Side-chain changes in a minibinder against tail-specific protease

This site on tail-specific protease from Pseudomonadota posed a mixed chemical problem: strand edges offered backbone hydrogen bonds, while neighbouring helices set hydrophobic side chains among charged ones. The structures and binding effects described here were computational predictions, and none was measured.

Target sequence: MSLSLEGIGAVLQMDDDYTLINSMVPGGPAAKSKAITVGDRIVGVGQAGKPMVDVIGWRLDDVVSLIKGPKGSKVRLEVLPAGKGTKTRVVTLTRERIRLEDRAVKMTIKTVGKEKVAVFDIPGFYVGLTDDVKVQLQKMAKQNVKSVIIDLRTNGGAR

Starting minibinder, 63 residues: MTLREQILEFFREIDYEVLDMTERRLPDSTVYTVYALDPAGEPVTFFILINADDDHPFDRLLI

The binder's first helix lay against target T130, V133, K134 and L137. Its third strand paired with target K146 to L152, and its fourth with target I8 to L12. Below, mutated residues are always the binder's, and the partners they touch are the target's. Each candidate was made from the current lead, initially the starting design.

In F47L/L62K, F47 had rested on target I149, and L62 on L5, G9, A10, V11 and L100. The candidate scored level with the current lead and was not kept. L47 preserved the strand pairing, while K62 formed a backbone bond with target L12 and a salt bridge with D61, which may have offset the lost packing.

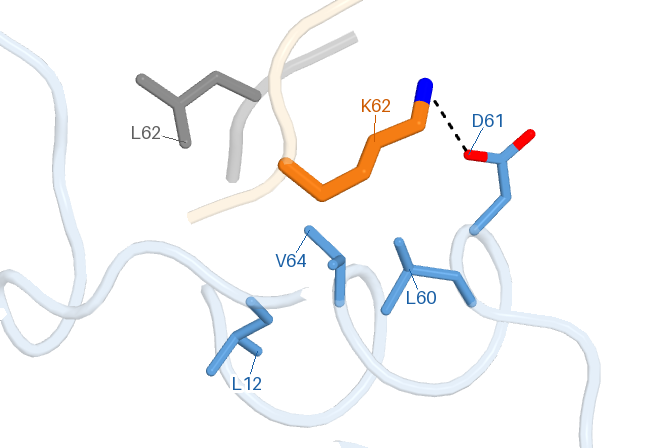
L62K near target L12, L60, D61 and V64 (blue), with the old side chain (gray) overlaid on the new pose and the new side chain in orange. Here and below, any dashes link polar atoms that lie close in one sampled model; the description keeps to bonds found in a majority of the models.

R60F/L62I altered L62 again, along with an arginine that touched target V11 and Q13 and hydrogen-bonded to the N155 backbone. The pair was predicted to impair binding. F60 reached N22 and G157 but could not supply that bond, and I62 packed only against L100 and R103. Either loss could have contributed.

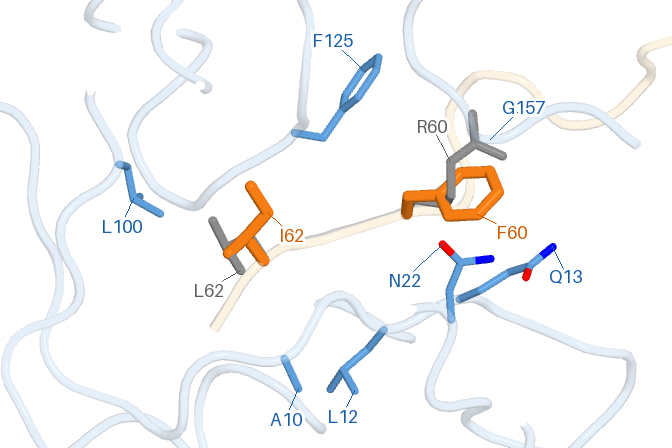
R60F and L62I with target Q13, N22, L100, F125 and G157.

Before F46A/L61E, F46 covered target L137, V148 and I150, and L61 sat among target L60, V64, F125 and Y126. This candidate scored below the current lead. A46 only grazed V148, and E61 brought negative charge close to target D61, suggesting a cost from lost hydrophobic contact, repulsion or both.

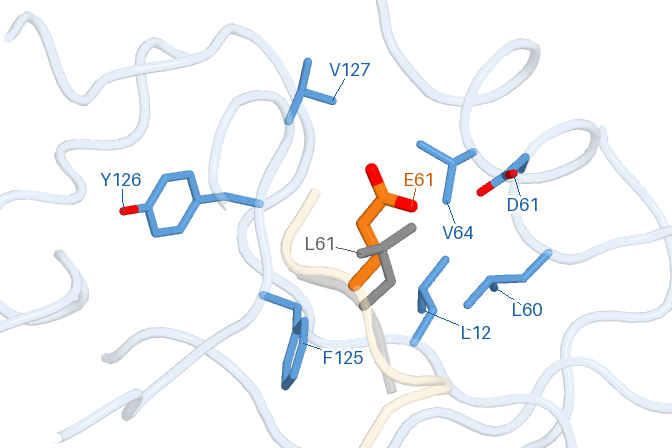
L61E among target L60, D61, V64, F125 and Y126.

I14Q/D59M replaced a helix residue lying on target T130, K134 and L137 and a loop aspartate with only glancing contacts. Predicted binding was essentially unchanged. Q14 still reached the target helix at V133 and L137, and M59 met M14, apparently an even exchange.

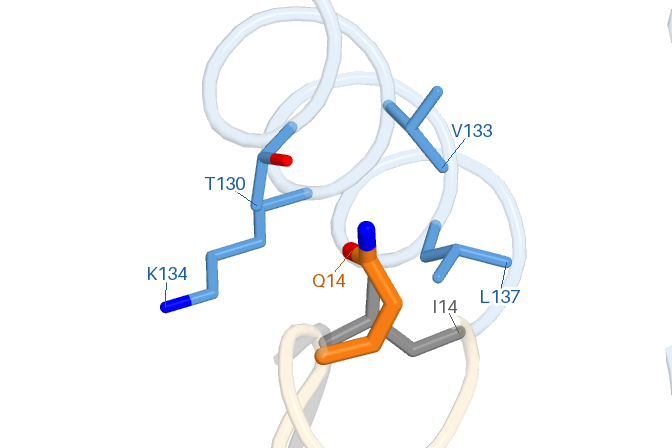
I14Q beside target T130, V133, K134 and L137.

D15Y/Y16W changed a loop where D15 formed a salt bridge with target K134 and Y16 touched L137. It scored about the same as the current lead. The bridge disappeared while W16 stayed on L137, so that charge pair seemed dispensable in this setting.

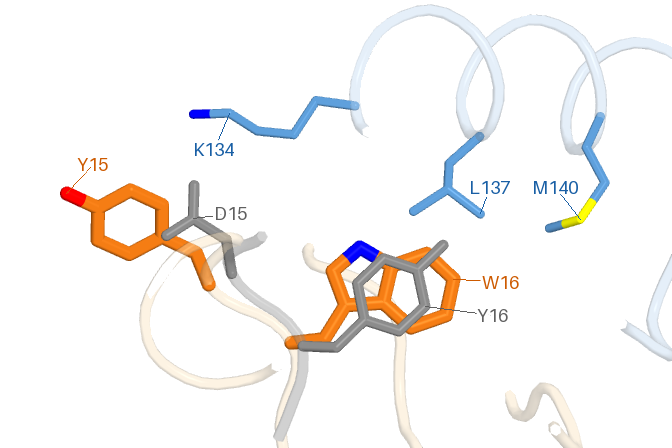
D15Y and Y16W with target K134, L137 and M140.

L61M/I63G exchanged the leucine beside target F125 and the terminal isoleucine, which nestled among G7, L12, V64, I67 and K68. The mutations were predicted to impair binding. M61 lost F125, and G63 retained only backbone bonds to I8 and A10. Emptying the terminal pocket was a plausible cost, though neither mutation was tested alone.

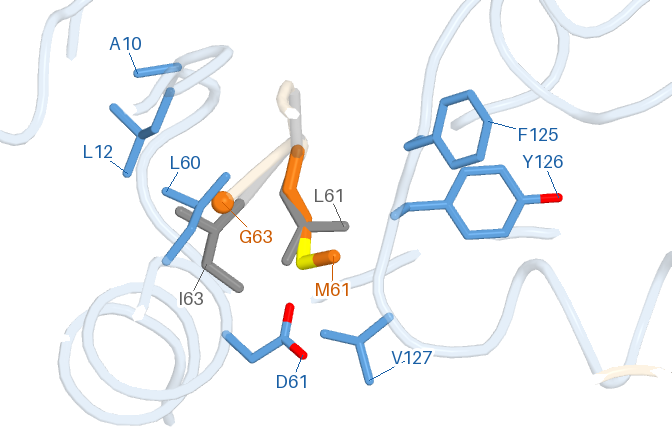
L61M and I63G with target A10, L12, L60, D61 and F125.

In F10W/P57A, F10 had packed from the helix onto target F125, T130 and V133, while the P57 backbone bonded to N155. The candidate scored above the current lead and replaced it, carrying both mutations forward. W10 kept F125 and V133 and hydrogen-bonded to T130, as an indole can and a phenyl ring cannot. A57 retained its bond, and binder L62 and I63 gained contact with target V127. The added polar contact, a less constrained loop or both may have helped.

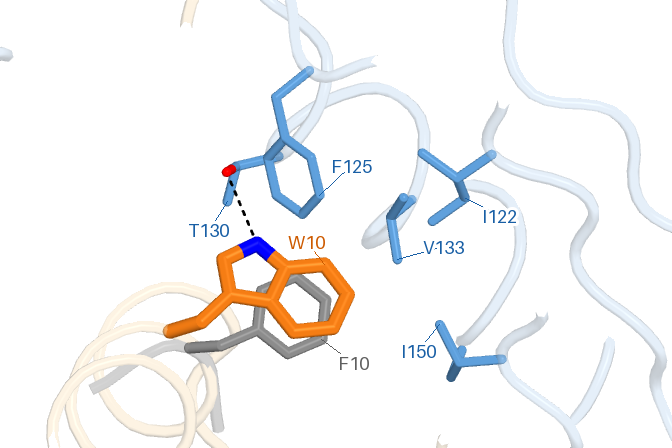
F10W among target I122, F125, T130, V133 and I150.

D54R/L62Y replaced a loop residue that skimmed target N155 and the leucine now surrounded by L5, G9, A10, V11, V25 and Y126. It scored below the current lead. R54 bonded to the L152 and R153 backbones, and Y62 to R103, but the backbone bond to V127 was lost. The new polar contacts evidently did not repay the rearranged packing.

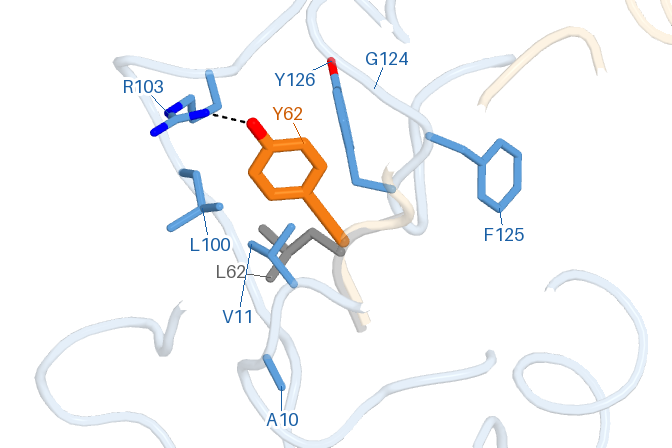
L62Y with target V11, L100, R103, G124 and Y126.

E9L/F47A removed a helix glutamate, salt-bridged to target R59 but close to D61, and the ring resting on I149. The result was on a par with the current lead. L9 hardly reached R59, perhaps shedding attraction and repulsion together. A47 kept its bonds to V148 and I150, suggesting that this position worked mainly through its backbone.

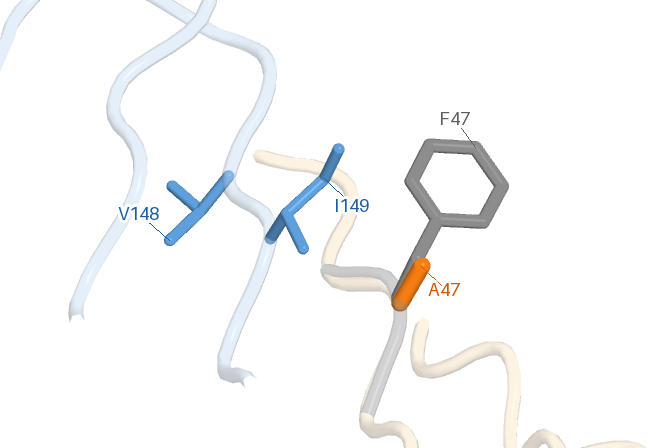
F47A beside target V148 and I149.

For D38E/F47H, the original contacts were a faint one from D38 to target A141 and that of F47 with I149. No appreciable change in binding was predicted. E38 bridged to target K146 as binder E42 let go, apparently trading one salt bridge for another. H47 left I149 but maintained the strand pairing.

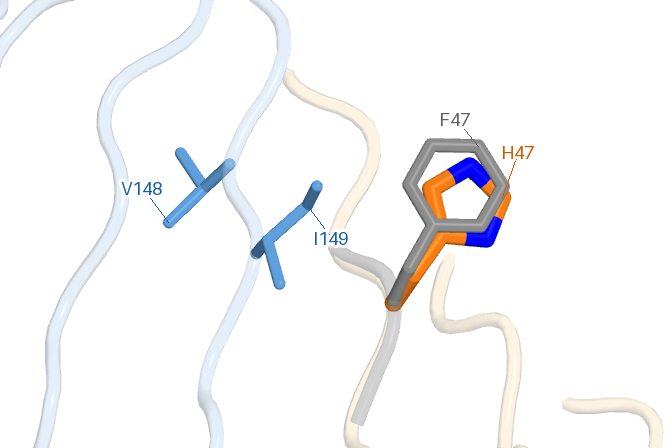
F47H beside target V148 and I149.

I14A/I63F changed one isoleucine lying on target K134 and L137 and another occupying the terminal pocket. The candidate scored far below the current lead. A14 kept both partners, and F63 kept its backbone bonds and most pocket contacts, losing G7 and V127. The ring may have fitted poorly, but the contacts did not explain so large a drop.

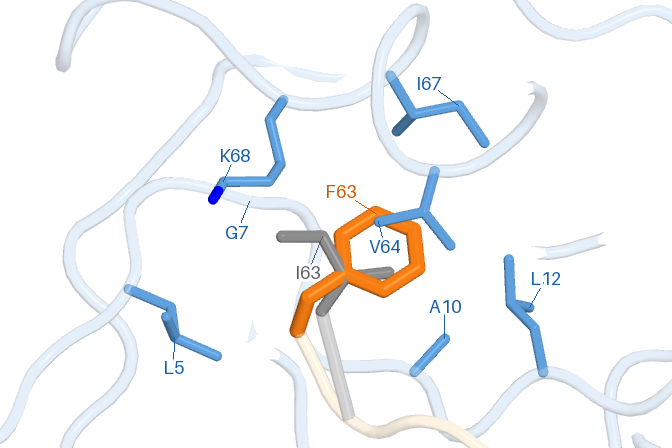
I63F among target G7, L12, V64, I67 and K68.

In L49M/F58L, L49 had paired with target I150 and L152 and leaned on R153, while F58 touched F125 and L152. Binding was predicted to be impaired. Both replacements kept those partners, but binder A57 and D59 lost backbone bonds to target N155 and M14, respectively, so the loop may have been displaced.

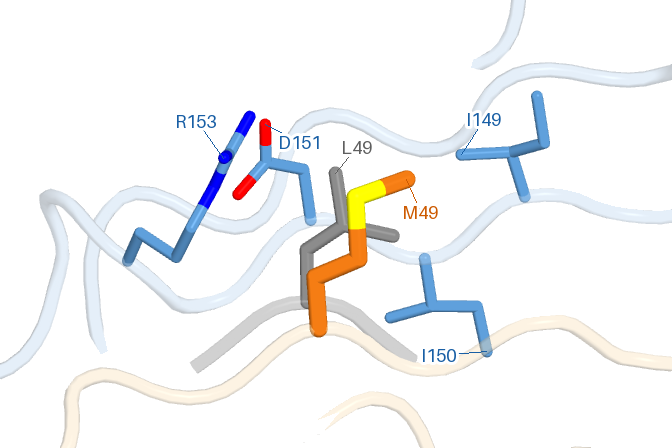
L49M with target I149, I150, D151 and R153.

E13K/V44F replaced a helix glutamate close to the like-charged target D61 and a third-strand valine touching K146. The pair was predicted to improve binding, and both mutations entered the current lead. K13 formed a salt bridge with D61, while F44 spread across A141, K146 and V148. Turning repulsion into attraction and covering more nonpolar surface were both plausible gains, with their shares unresolved.

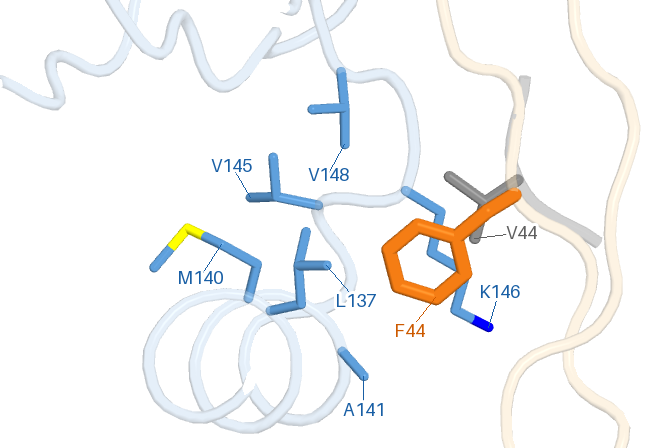
V44F with target M140, A141, K146 and V148.

D38E/N51L altered the aspartate near target A141 and an asparagine that hydrogen-bonded to the R153 and N155 backbones. It scored below the current lead. E38 remained peripheral, L51 touched only L152, and binder A57 and R60 lost their bonds to N155. A polar network around target N155 had probably helped to seat this region.

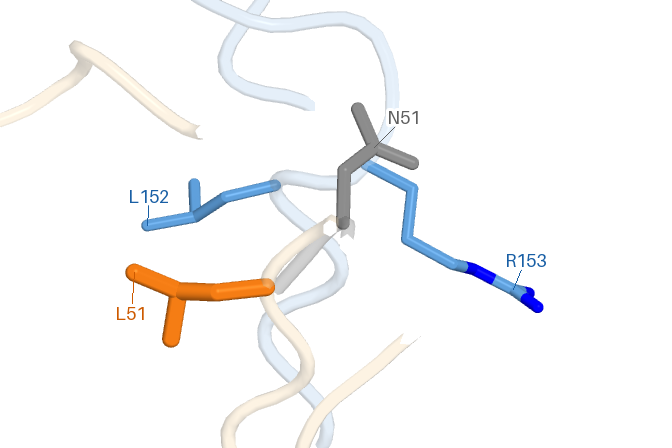
N51L near target L152 and R153, with the old binder overlaid on the new pose.

Before D15E/L49F, D15 bridged to target K134, and L49 lay against I149, D151 and R153. The candidate scored much like the current lead. E15 preserved the bridge, and F49 kept the strand pairing, I149 and R153, implying room for a ring there.

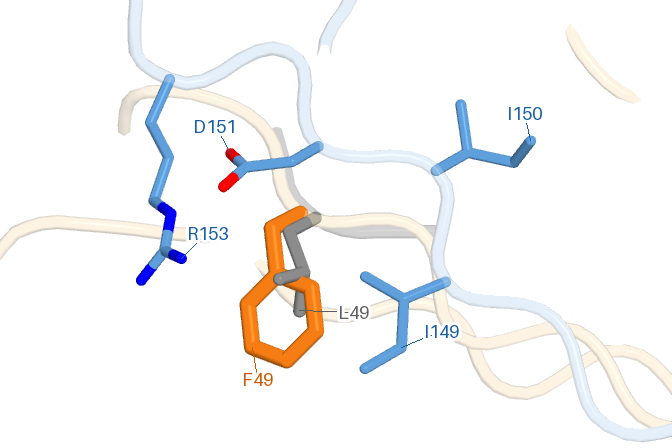
L49F with target I149, I150, D151 and R153.

D53Q/H56N changed two loop residues, D53 having no stable partner and H56 touching target Q13. Predicted binding stayed about the same. Q53 remained free and N56 still met Q13, consistent with an essentially unaltered interface.

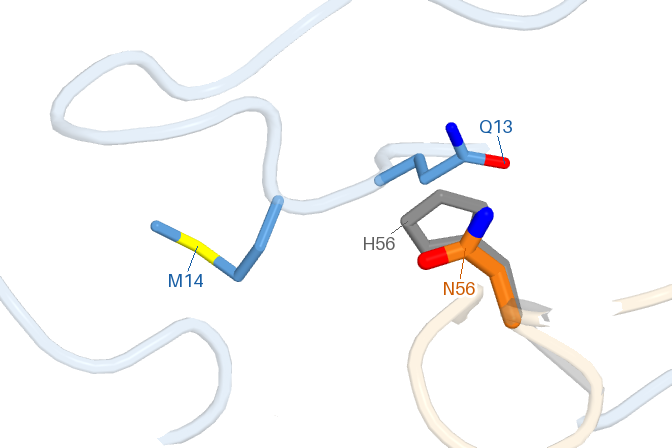
H56N beside target Q13 and M14.

R60Y/I63E replaced the arginine bonded to target N155 and the isoleucine held among L12, V64 and I67. It was predicted to impair binding severely. The binder shifted, Y60 moved onto F125, E63 made no lasting contact, and binder K13 lost its salt bridge. A carboxylate is costly to bury among hydrophobic groups, which, with the lost arginine bond, may have unseated the strand.

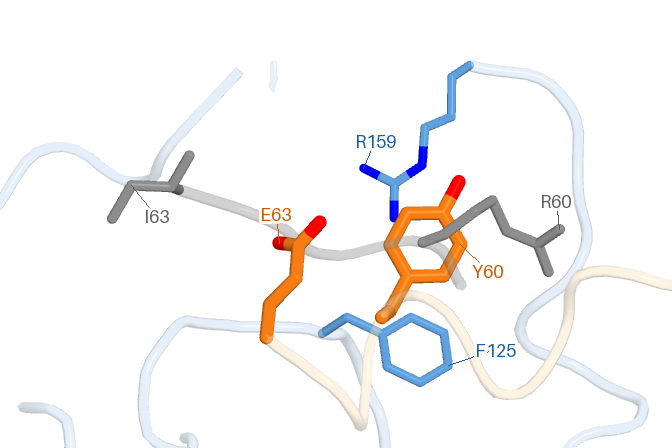
R60Y and I63E with target F125 and R159, with the old binder overlaid on the new pose.

F44R/I63A exchanged the ring covering target A141, K146 and V148 and the isoleucine in the terminal pocket. This candidate scored far below the current lead. R44 bonded to the V145 backbone but placed positive charge near K146. A63 kept its backbone bonds while losing G7, K68 and V127. Repulsion and an underfilled pocket may have compounded each other.

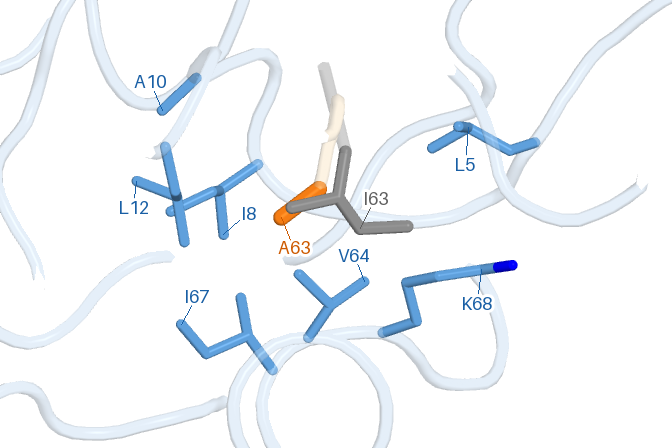
I63A among target A10, L12, V64, I67 and K68.

The best design overall carried F10W/E13K/V44F/P57A. It scored far above the starting design, and its interface was predicted with confidence.

Final sequence: MTLREQILEWFRKIDYEVLDMTERRLPDSTVYTVYALDPAGEPFTFFILINADDDHAFDRLLI

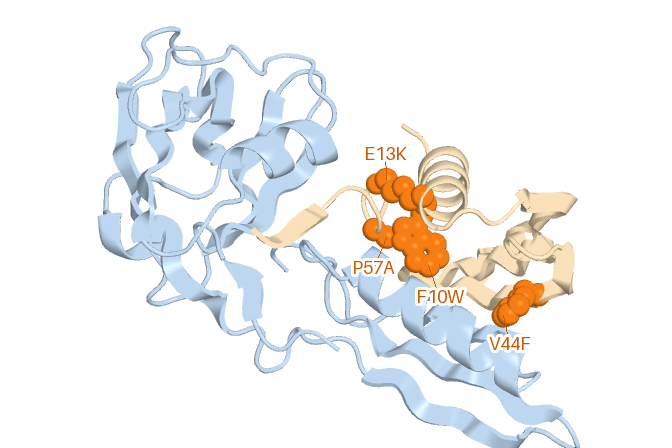
The final complex, with the target pale blue, the binder pale orange and side chains differing from the start as orange spheres.

The predictions favored a binder that paired with both target strand edges, through positions 45, 47 and 49 and positions 61 to 63. Isoleucine suited the pocket at 63: every candidate with a smaller, aromatic or acidic residue there scored lower, although each carried a second mutation. The favored design also kept hydrophobic F46, F58, L61 and L62, with N51 and R60 hydrogen-bonding around target N155. The gains came in pairs: a hydrogen-bonding aromatic at 10 with alanine at 57, and a positive residue at 13 with an aromatic at 44.

Binder positions 15 and 47 tolerated varied side chains, and lysine was accommodated at 62 in the starting background. The predictions argued against combinations that stripped hydrophobic packing, broke the bonds around target N155, or placed negative charge beside target D61 or positive charge beside target K146.